Student: How does a binder grip a surface where acidic side chains sit among leucines, prolines and tryptophans, so that covering the greasy parts risks burying an unpaired charge? The target is NADH-quinone oxidoreductase subunit C/D from an unclassified Candidatus Heimdallarchaeota.

Target sequence: MANKNLSLEEIEKKITSEFSDSETRIDPEARLNVFVENSKLLDVANYIKHELGFNHPNMCTATDTKEVIEVLWHVDNVIDDKILILRTNTDRDNSIVFSLTPVWKGMNWHERETYDLLGVKFDGHPDLRRLLLPDNWEGHPLREDYVYRKPNYRKLEDL

Starting nanobody: QVQLVESGGGSVQAGGSLRLSCAASGSIDDSWARAWFRQAPGKGREGVAVIGLSIRYRDAVKGRFTISQDNAKNTLYLQMNSLKPEDTAMYYCAARDPSQNYYGATEGESDYYWGQGTQVTVSS

Co-folded model of the target and the binder:
Amino acid sequence: MANKNLSLEEIEKKITSEFSDSETRIDPEARLNVFVENSKLLDVANYIKHELGFNHPNMCTATDTKEVIEVLWHVDNVIDDKILILRTNTDRDNSIVFSLTPVWKGMNWHERETYDLLGVKFDGHPDLRRLLLPDNWEGHPLREDYVYRKPNYRKLEDL
Amino acid sequence: QVQLVESGGGSVQAGGSLRLSCAASGSIDDSWARAWFRQAPGKGREGVAVIGLSIRYRDAVKGRFTISQDNAKNTLYLQMNSLKPEDTAMYYCAARDPSQNYYGATEGESDYYWGQGTQVTVSS
Repeated sequence: MANKNLSLEEIEKKITSEFSDSETRIDPEARLNVFVENSKLLDVANYIKHELGFNHPNMCTATDTKEVIEVLWHVDNVIDDKILILRTNTDRDNSIVFSLTPVWKGMNWHERETYDLLGVKFDGHPDLRRLLLPDNWEGHPLREDYVYRKPNYRKLEDL
Repeated sequence: QVQLVESGGGSVQAGGSLRLSCAASGSIDDSWARAWFRQAPGKGREGVAVIGLSIRYRDAVKGRFTISQDNAKNTLYLQMNSLKPEDTAMYYCAARDPSQNYYGATEGESDYYWGQGTQVTVSS
């Protein structure tokens, strides 16, 4: 609609005007990074999709900085060739953020992979369970505090 | 059954590079999850890099390590650059068919296959 072919700087201004508590940065790879509190995540995500045309979900990932877990969603405005990274922090001991599957259905398996490997729980995800690891795997192996544990069943290599 | 054999470990000075290989034998589909894990002395075994839906890295190795797969040779690689003493560990290759997880499969859960490990030692 009125947002066609906006520069990243214009998109940045629209976001910060609508959500004054958000912080933004355009990185050297020309991607717009948007930092928001979890409590605002769904409102900002809906604005980004519906008002700014970021319709294409690329991926979800997370990083364990040892202080916090940072969750990142990569979304594109394919028509205007713009890339946006939506970011939020969560506690390492209780890693919960809102799922963005209500906004982008294509985030489903990306959020499952992030849960599986890094232990982020996505509140509102329709079917949050492991994607790559077996169901009985204990822990999340890409966390910086991970300790490998044997599954609840015997592995042949443990004999 | 699947067998995984790691190679390419060794000793190197800090700042150096090594490339680990994991040759697989047996029936491995291109859709399998593939990973490198490591275990430092006195520590648990931790994930390093995973090829799944996307490629993901432990934060401590991002930008320095690159996981890759050569499907024609059925070989998984870990290119390790800018090595640090903290990277000293036994490195293990792992693989699993995750298809049971995708759509709520209920039949007997497949396990991870593990290699024997290859030692990487980084001296100051």

Tutor: All structures and binding effects here are computed, with no experimental test. Numbering runs sequentially along each chain, without an antibody scheme.

Student: True or false: with G52L/L53T, the nanobody no longer binds as well as the starting design.

Tutor: True, it is predicted to bind far less well. Originally, CDR2's G52 grazes target E113 and L132, while binder L53 rests against target W109, H110, E113 and L131. The mutant has no reliable pose, so crowding by the new leucine is only a guess.

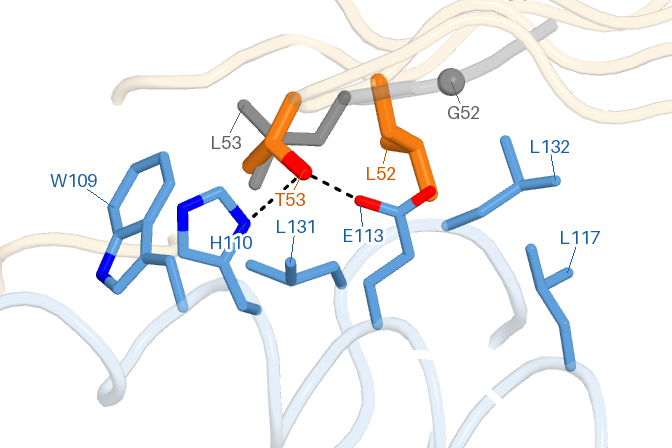
G52L/L53T near target W109, E113 and L132, with old side chains gray, new ones orange and target residues blue. Here and below, any dashes link polar atoms that lie close in one sampled model; some don't hold up in repeat predictions, and the text doesn't count them.

Student: Predict the effect of L53H/Y102F/Y103H/S110D on complex formation.

Tutor: It is predicted to be disfavoured. Binder H53 adds a hydrogen bond to target E113, but binder S54 loses its bonds there, and CDR3 positions 102 and 103 release target W109. Those losses may outweigh the gain.

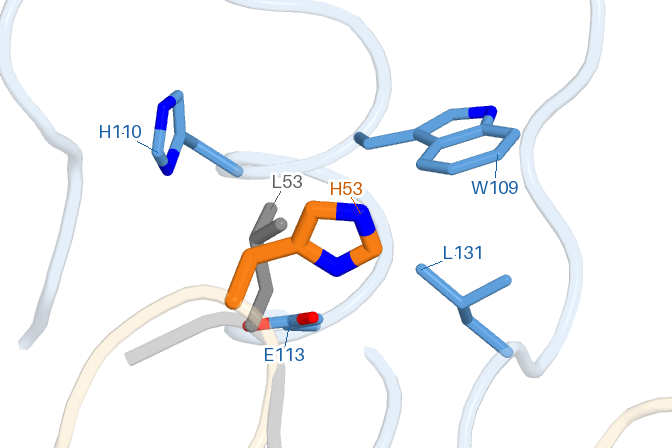
L53H beside target W109, H110, E113 and L131.

Student: True or false: N101D/Y103P makes a weaker binder.

Tutor: True, much weaker in the model. Binder D101 forms a salt bridge with target R129 but gives up the asparagine's hydrogen bonds, including those to the target backbone at L131 and L133. Binder P103 still touches target W109. Neither substitution can be blamed alone.

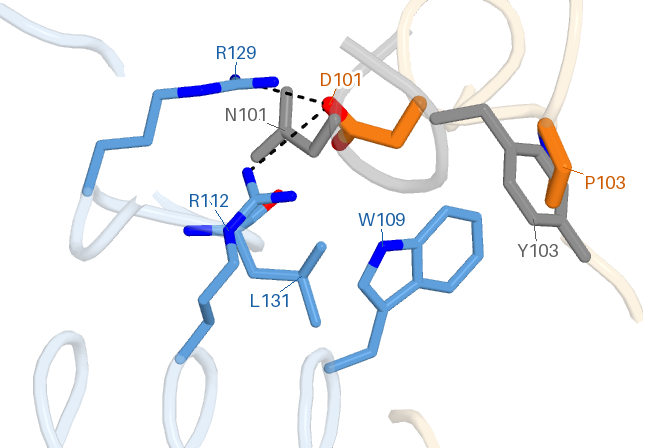
N101D/Y103P near target W109, R112, R129 and L131, with the old binder overlaid on the new pose.

Student: Does R56H/D59M/G108T undermine what the starting design does well?

Tutor: No, it builds on it, improving predicted binding and becoming the current lead. Binder H56 trades arginine's salt bridge for hydrogen bonds to target T61 and E113, and meets target L117. A compact polar ring plausibly suits that mixed pocket. Binder M59 adds contact with target E144 and binder T108 makes no lasting contact, but their contributions are not separated.

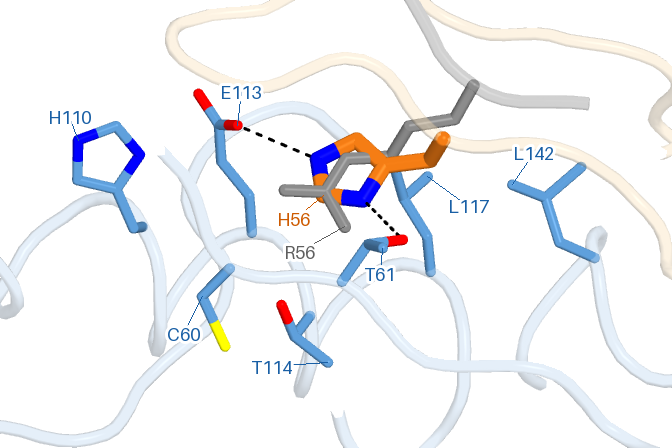
R56H among target T61, E113, T114 and L117.

Student: Rate L53N/I55G/H56N/M59N: helps, hurts, or neutral?

Tutor: It hurts predicted binding badly. Binder N56 still bonds to target E113 but leaves T61, and binder N53 lacks the leucine's contact with target H110. These small side chains probably cover the site too thinly.

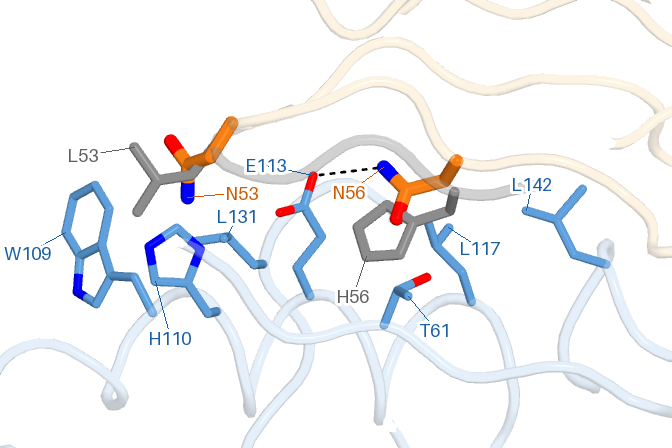
H56N and L53N near target T61, H110, E113 and L117.

Student: Will the target be bound less tightly after L53H/N101D/Y102T?

Tutor: No, about equally tightly by prediction, so the lead stays. Binder H53 gains target W109 and a side-chain bond to E113, and binder T102 reaches target P134 and D135. However, binder D101 puts negative charge near that same aspartate, perhaps cancelling the gains.

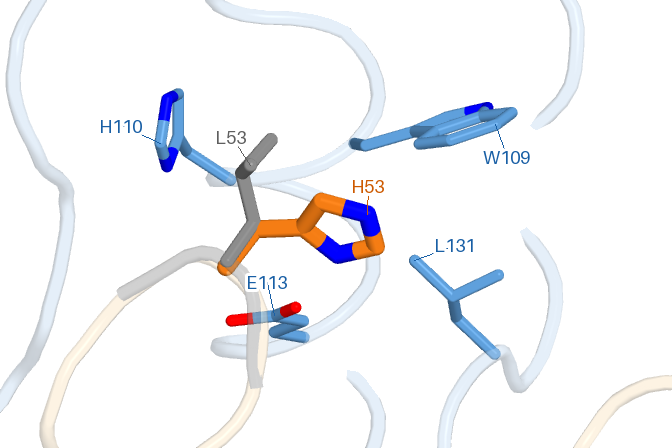
L53H with target W109, H110 and E113.

Student: True or false: with L53H/Y112L, the nanobody no longer binds as well as the current lead.

Tutor: False; it is predicted to bind better, and both substitutions carry forward. Where binder L53 leaned on target H110, histidine lies against target W109 and hydrogen-bonds to E113 through its ring, which leucine cannot do. Binder L112 keeps target L133 and W137 but releases P134. H53 has now accompanied worse, equal and better outcomes, so its partners appear to matter.

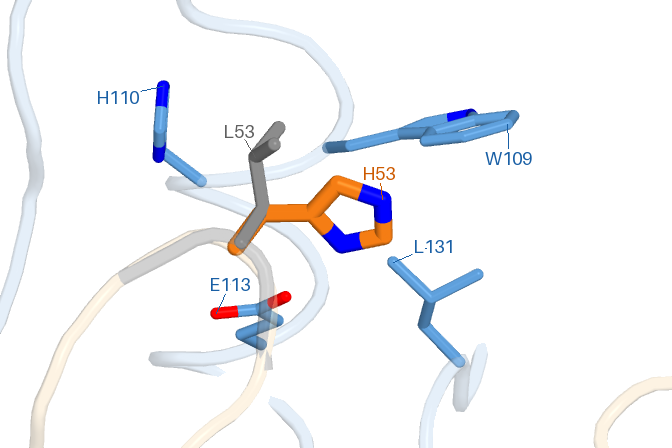
L53H and the surrounding target W109, H110, E113 and L131.

Student: What does G52A/H56Y/E107V do to complex formation?

Tutor: It is predicted to disfavour it. Binder A52 presses on target E113 and L132, binder Y56 reaches target T114 and L142, and binder V107 settles on the target loop around P134. Yet the pose shifts, and binder R96 slips off that proline. The extra bulk may compromise the overall fit.

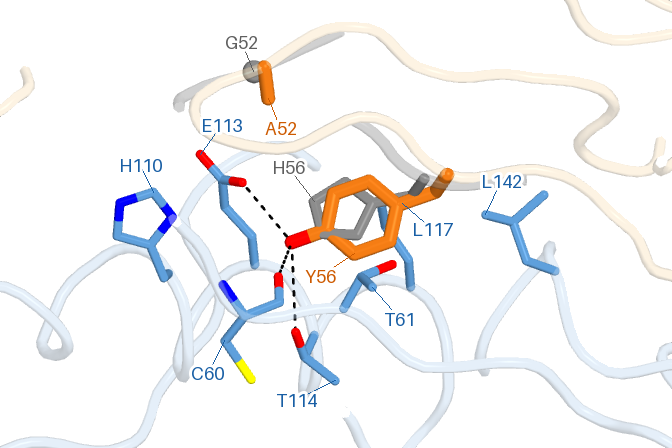
H56Y and G52A near target T61, E113, T114 and L142.

Student: True or false: M59G/P98L/Y102T/Y103P weakens the binder.

Tutor: False, it is modelled as stronger and becomes the current lead. Binder G59 sheds methionine's contacts with target T63, D64 and T65, while the binder backbone at 59 and 60 bonds to target E144, possibly helped by glycine's flexibility. Binder L98 gains a hydrophobic partner in target L132. Binder T102 and P103 have no stable contacts, and the credit belongs to the set.

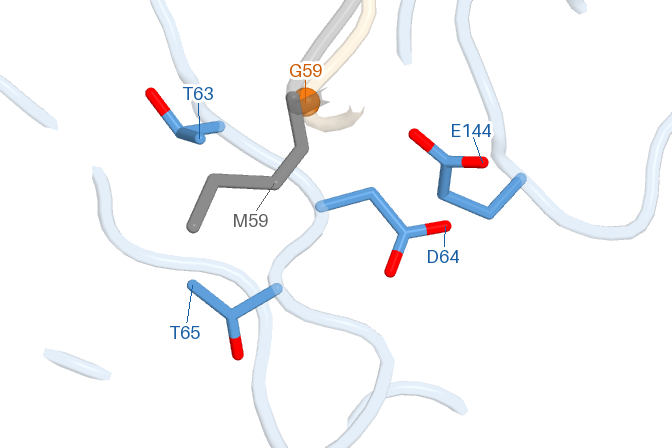
M59G beside target T63, D64, T65 and E144.

Student: Does V50I/R96E undermine the current lead?

Tutor: Yes, predicted binding falls sharply. Binder I50 keeps target L117 and adds L142, but binder E96 loses arginine's contact with target P134 and its bond to the L132 backbone. Glutamate cannot donate a hydrogen bond to a carbonyl, which may explain the fall.

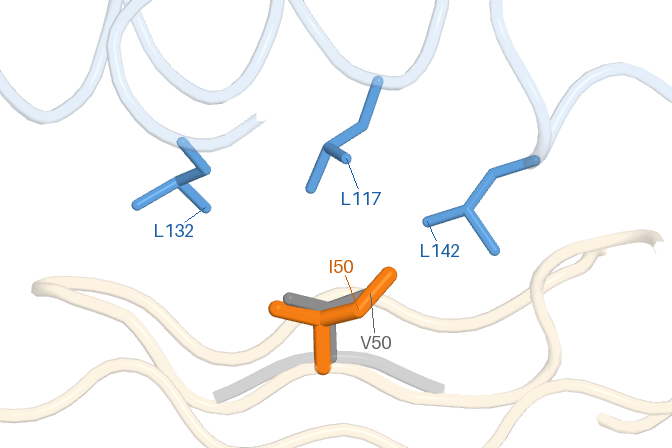
V50I among target L117, L132 and L142.

Student: Does S54W/H56Y/Y57M/E109L help, hurt, or change nothing?

Tutor: It is expected to hurt greatly. Binder S54 hydrogen-bonds to target C60, H110 and E113; tryptophan exchanges all that for contact with the target's M59. Binder Y56 also lacks histidine's bond to target T61. Bulk seems a poor replacement for this polar network.

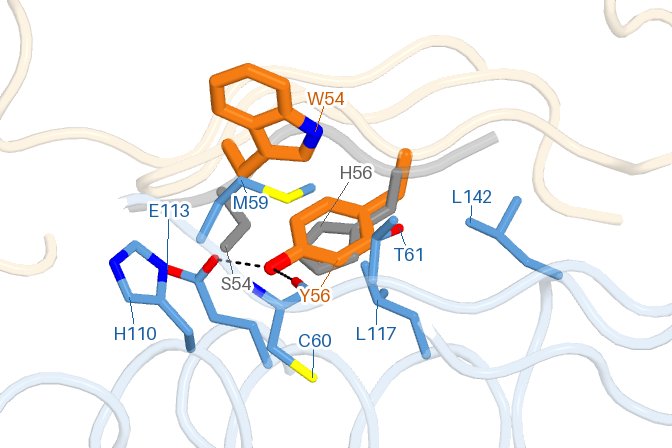
H56Y and S54W near target M59, C60, T61, H110 and E113.

Student: Will the target be held less tightly after H53Y/I55Y/R58W?

Tutor: Yes, far less tightly, the model suggests. Binder W58 still touches target L142 but loses the salt bridge to E144 and the bonds to the P141 and R143 backbone. Binder Y53 loses the side-chain bond to target E113, and binder Y55 finds no steady partner. The polar losses may act together.

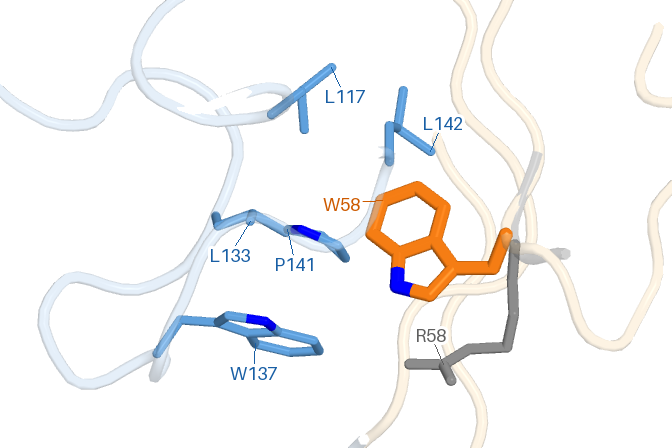
R58W near target W137, P141 and L142, with the old binder overlaid on the new pose.

Student: True or false: H56F/R58K/L112A no longer matches the current lead's binding.

Tutor: True, it is predicted to bind less well. Binder F56 fills the pocket but offers target T61 and E113 no hydrogen bond. Binder K58 makes no salt bridge with target E144, and binder A112 seems too short to reach target P134 and W137. Any of these could contribute.

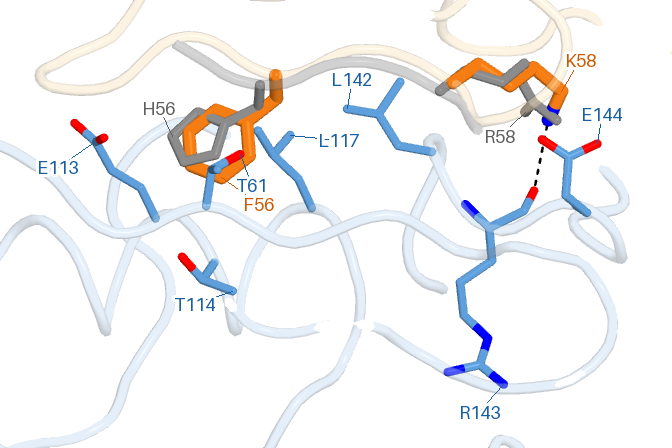
H56F and R58K with target T61, E113, R143 and E144.

Student: Predict how R58A/A105R/E107V/E109D affects complex formation.

Tutor: It is predicted to be roughly unaffected, and the lead stands. Binder A58 loses arginine's whole polar network. Meanwhile, binder V107 replaces a repulsive charge near target D135 with backbone bonding, and binder D109 bonds to target N136 and Y153. Either CDR3 compensates, or the arginine matters less than its contacts suggest.

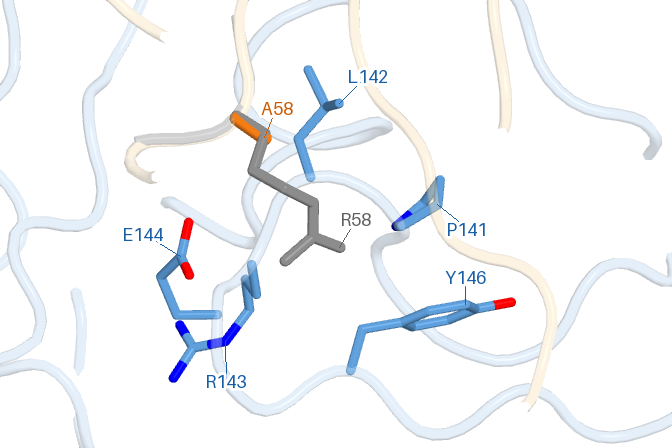
R58A beside target P141, L142, R143 and E144.

Student: Rate I55V/H56K/R96F/T108L: helps, hurts, or neutral?

Tutor: It hurts computed binding severely. Binder K56 gains a salt bridge to target E113 but loses the bond to T61, while binder F96 touches target L133 and forfeits the L132 backbone bond. Binder positions 55 and 108 remain peripheral. Pairing charges is apparently not enough to offset the losses.

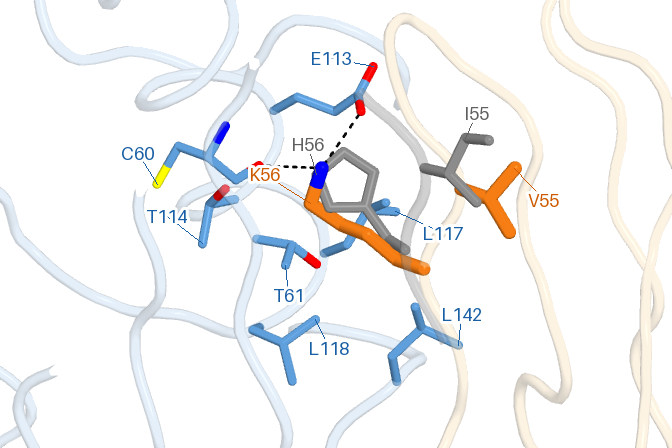
H56K and I55V near target C60, T61, E113 and L117.

Student: Which design comes out best overall?

Tutor: The one carrying L53H/R56H/D59G/P98L/Y102T/Y103P/G108T/Y112L. Its predicted binding is far better than the starting design's, and its interface is modelled with confidence.

Final sequence: QVQLVESGGGSVQAGGSLRLSCAASGSIDDSWARAWFRQAPGKGREGVAVIGHSIHYRGAVKGRFTISQDNAKNTLYLQMNSLKPEDTAMYYCAARDLSQNTPGATETESDLYWGQGTQVTVSS

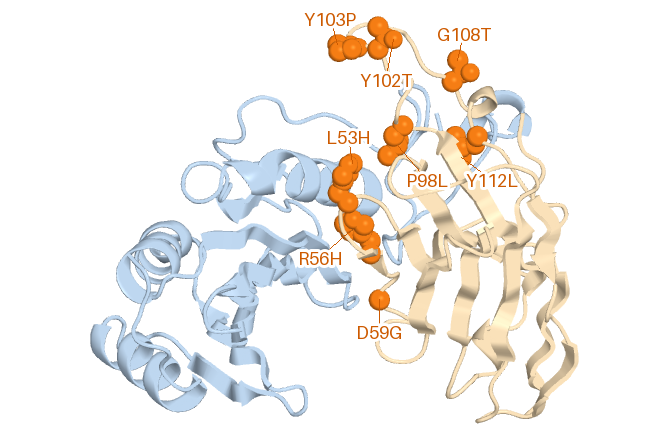
The whole final complex, with the target pale blue, the binder pale orange and side chains that differ from the start as orange spheres.

Student: So what does this target want from a binder?

Tutor: The predictions favour compact hydrogen-bonding residues in CDR2, with binder H53, S54 and H56 surrounding target E113 and reaching W109, H110 and T61. Target E144 is met by the backbone of binder G59 and A60 and by binder R58, although that arginine can go when CDR3 gains other contacts.

Along the target's loops, they favour binder R96 as a donor to the backbone of target L132, with hydrophobic cover from binder L98 on that leucine and from binder F37, L112 and W114 around target W137.

They disfavour mutants that enlarge binder G52 or S54, replace H56 with asparagine, lysine or a larger ring, remove R96, or trim L112 to alanine. Each of those comes with other substitutions, so the individual warnings are inferences. Overall, the predictions favour covering the greasy patches while keeping hydrogen-bond partners for the acids and backbone between them.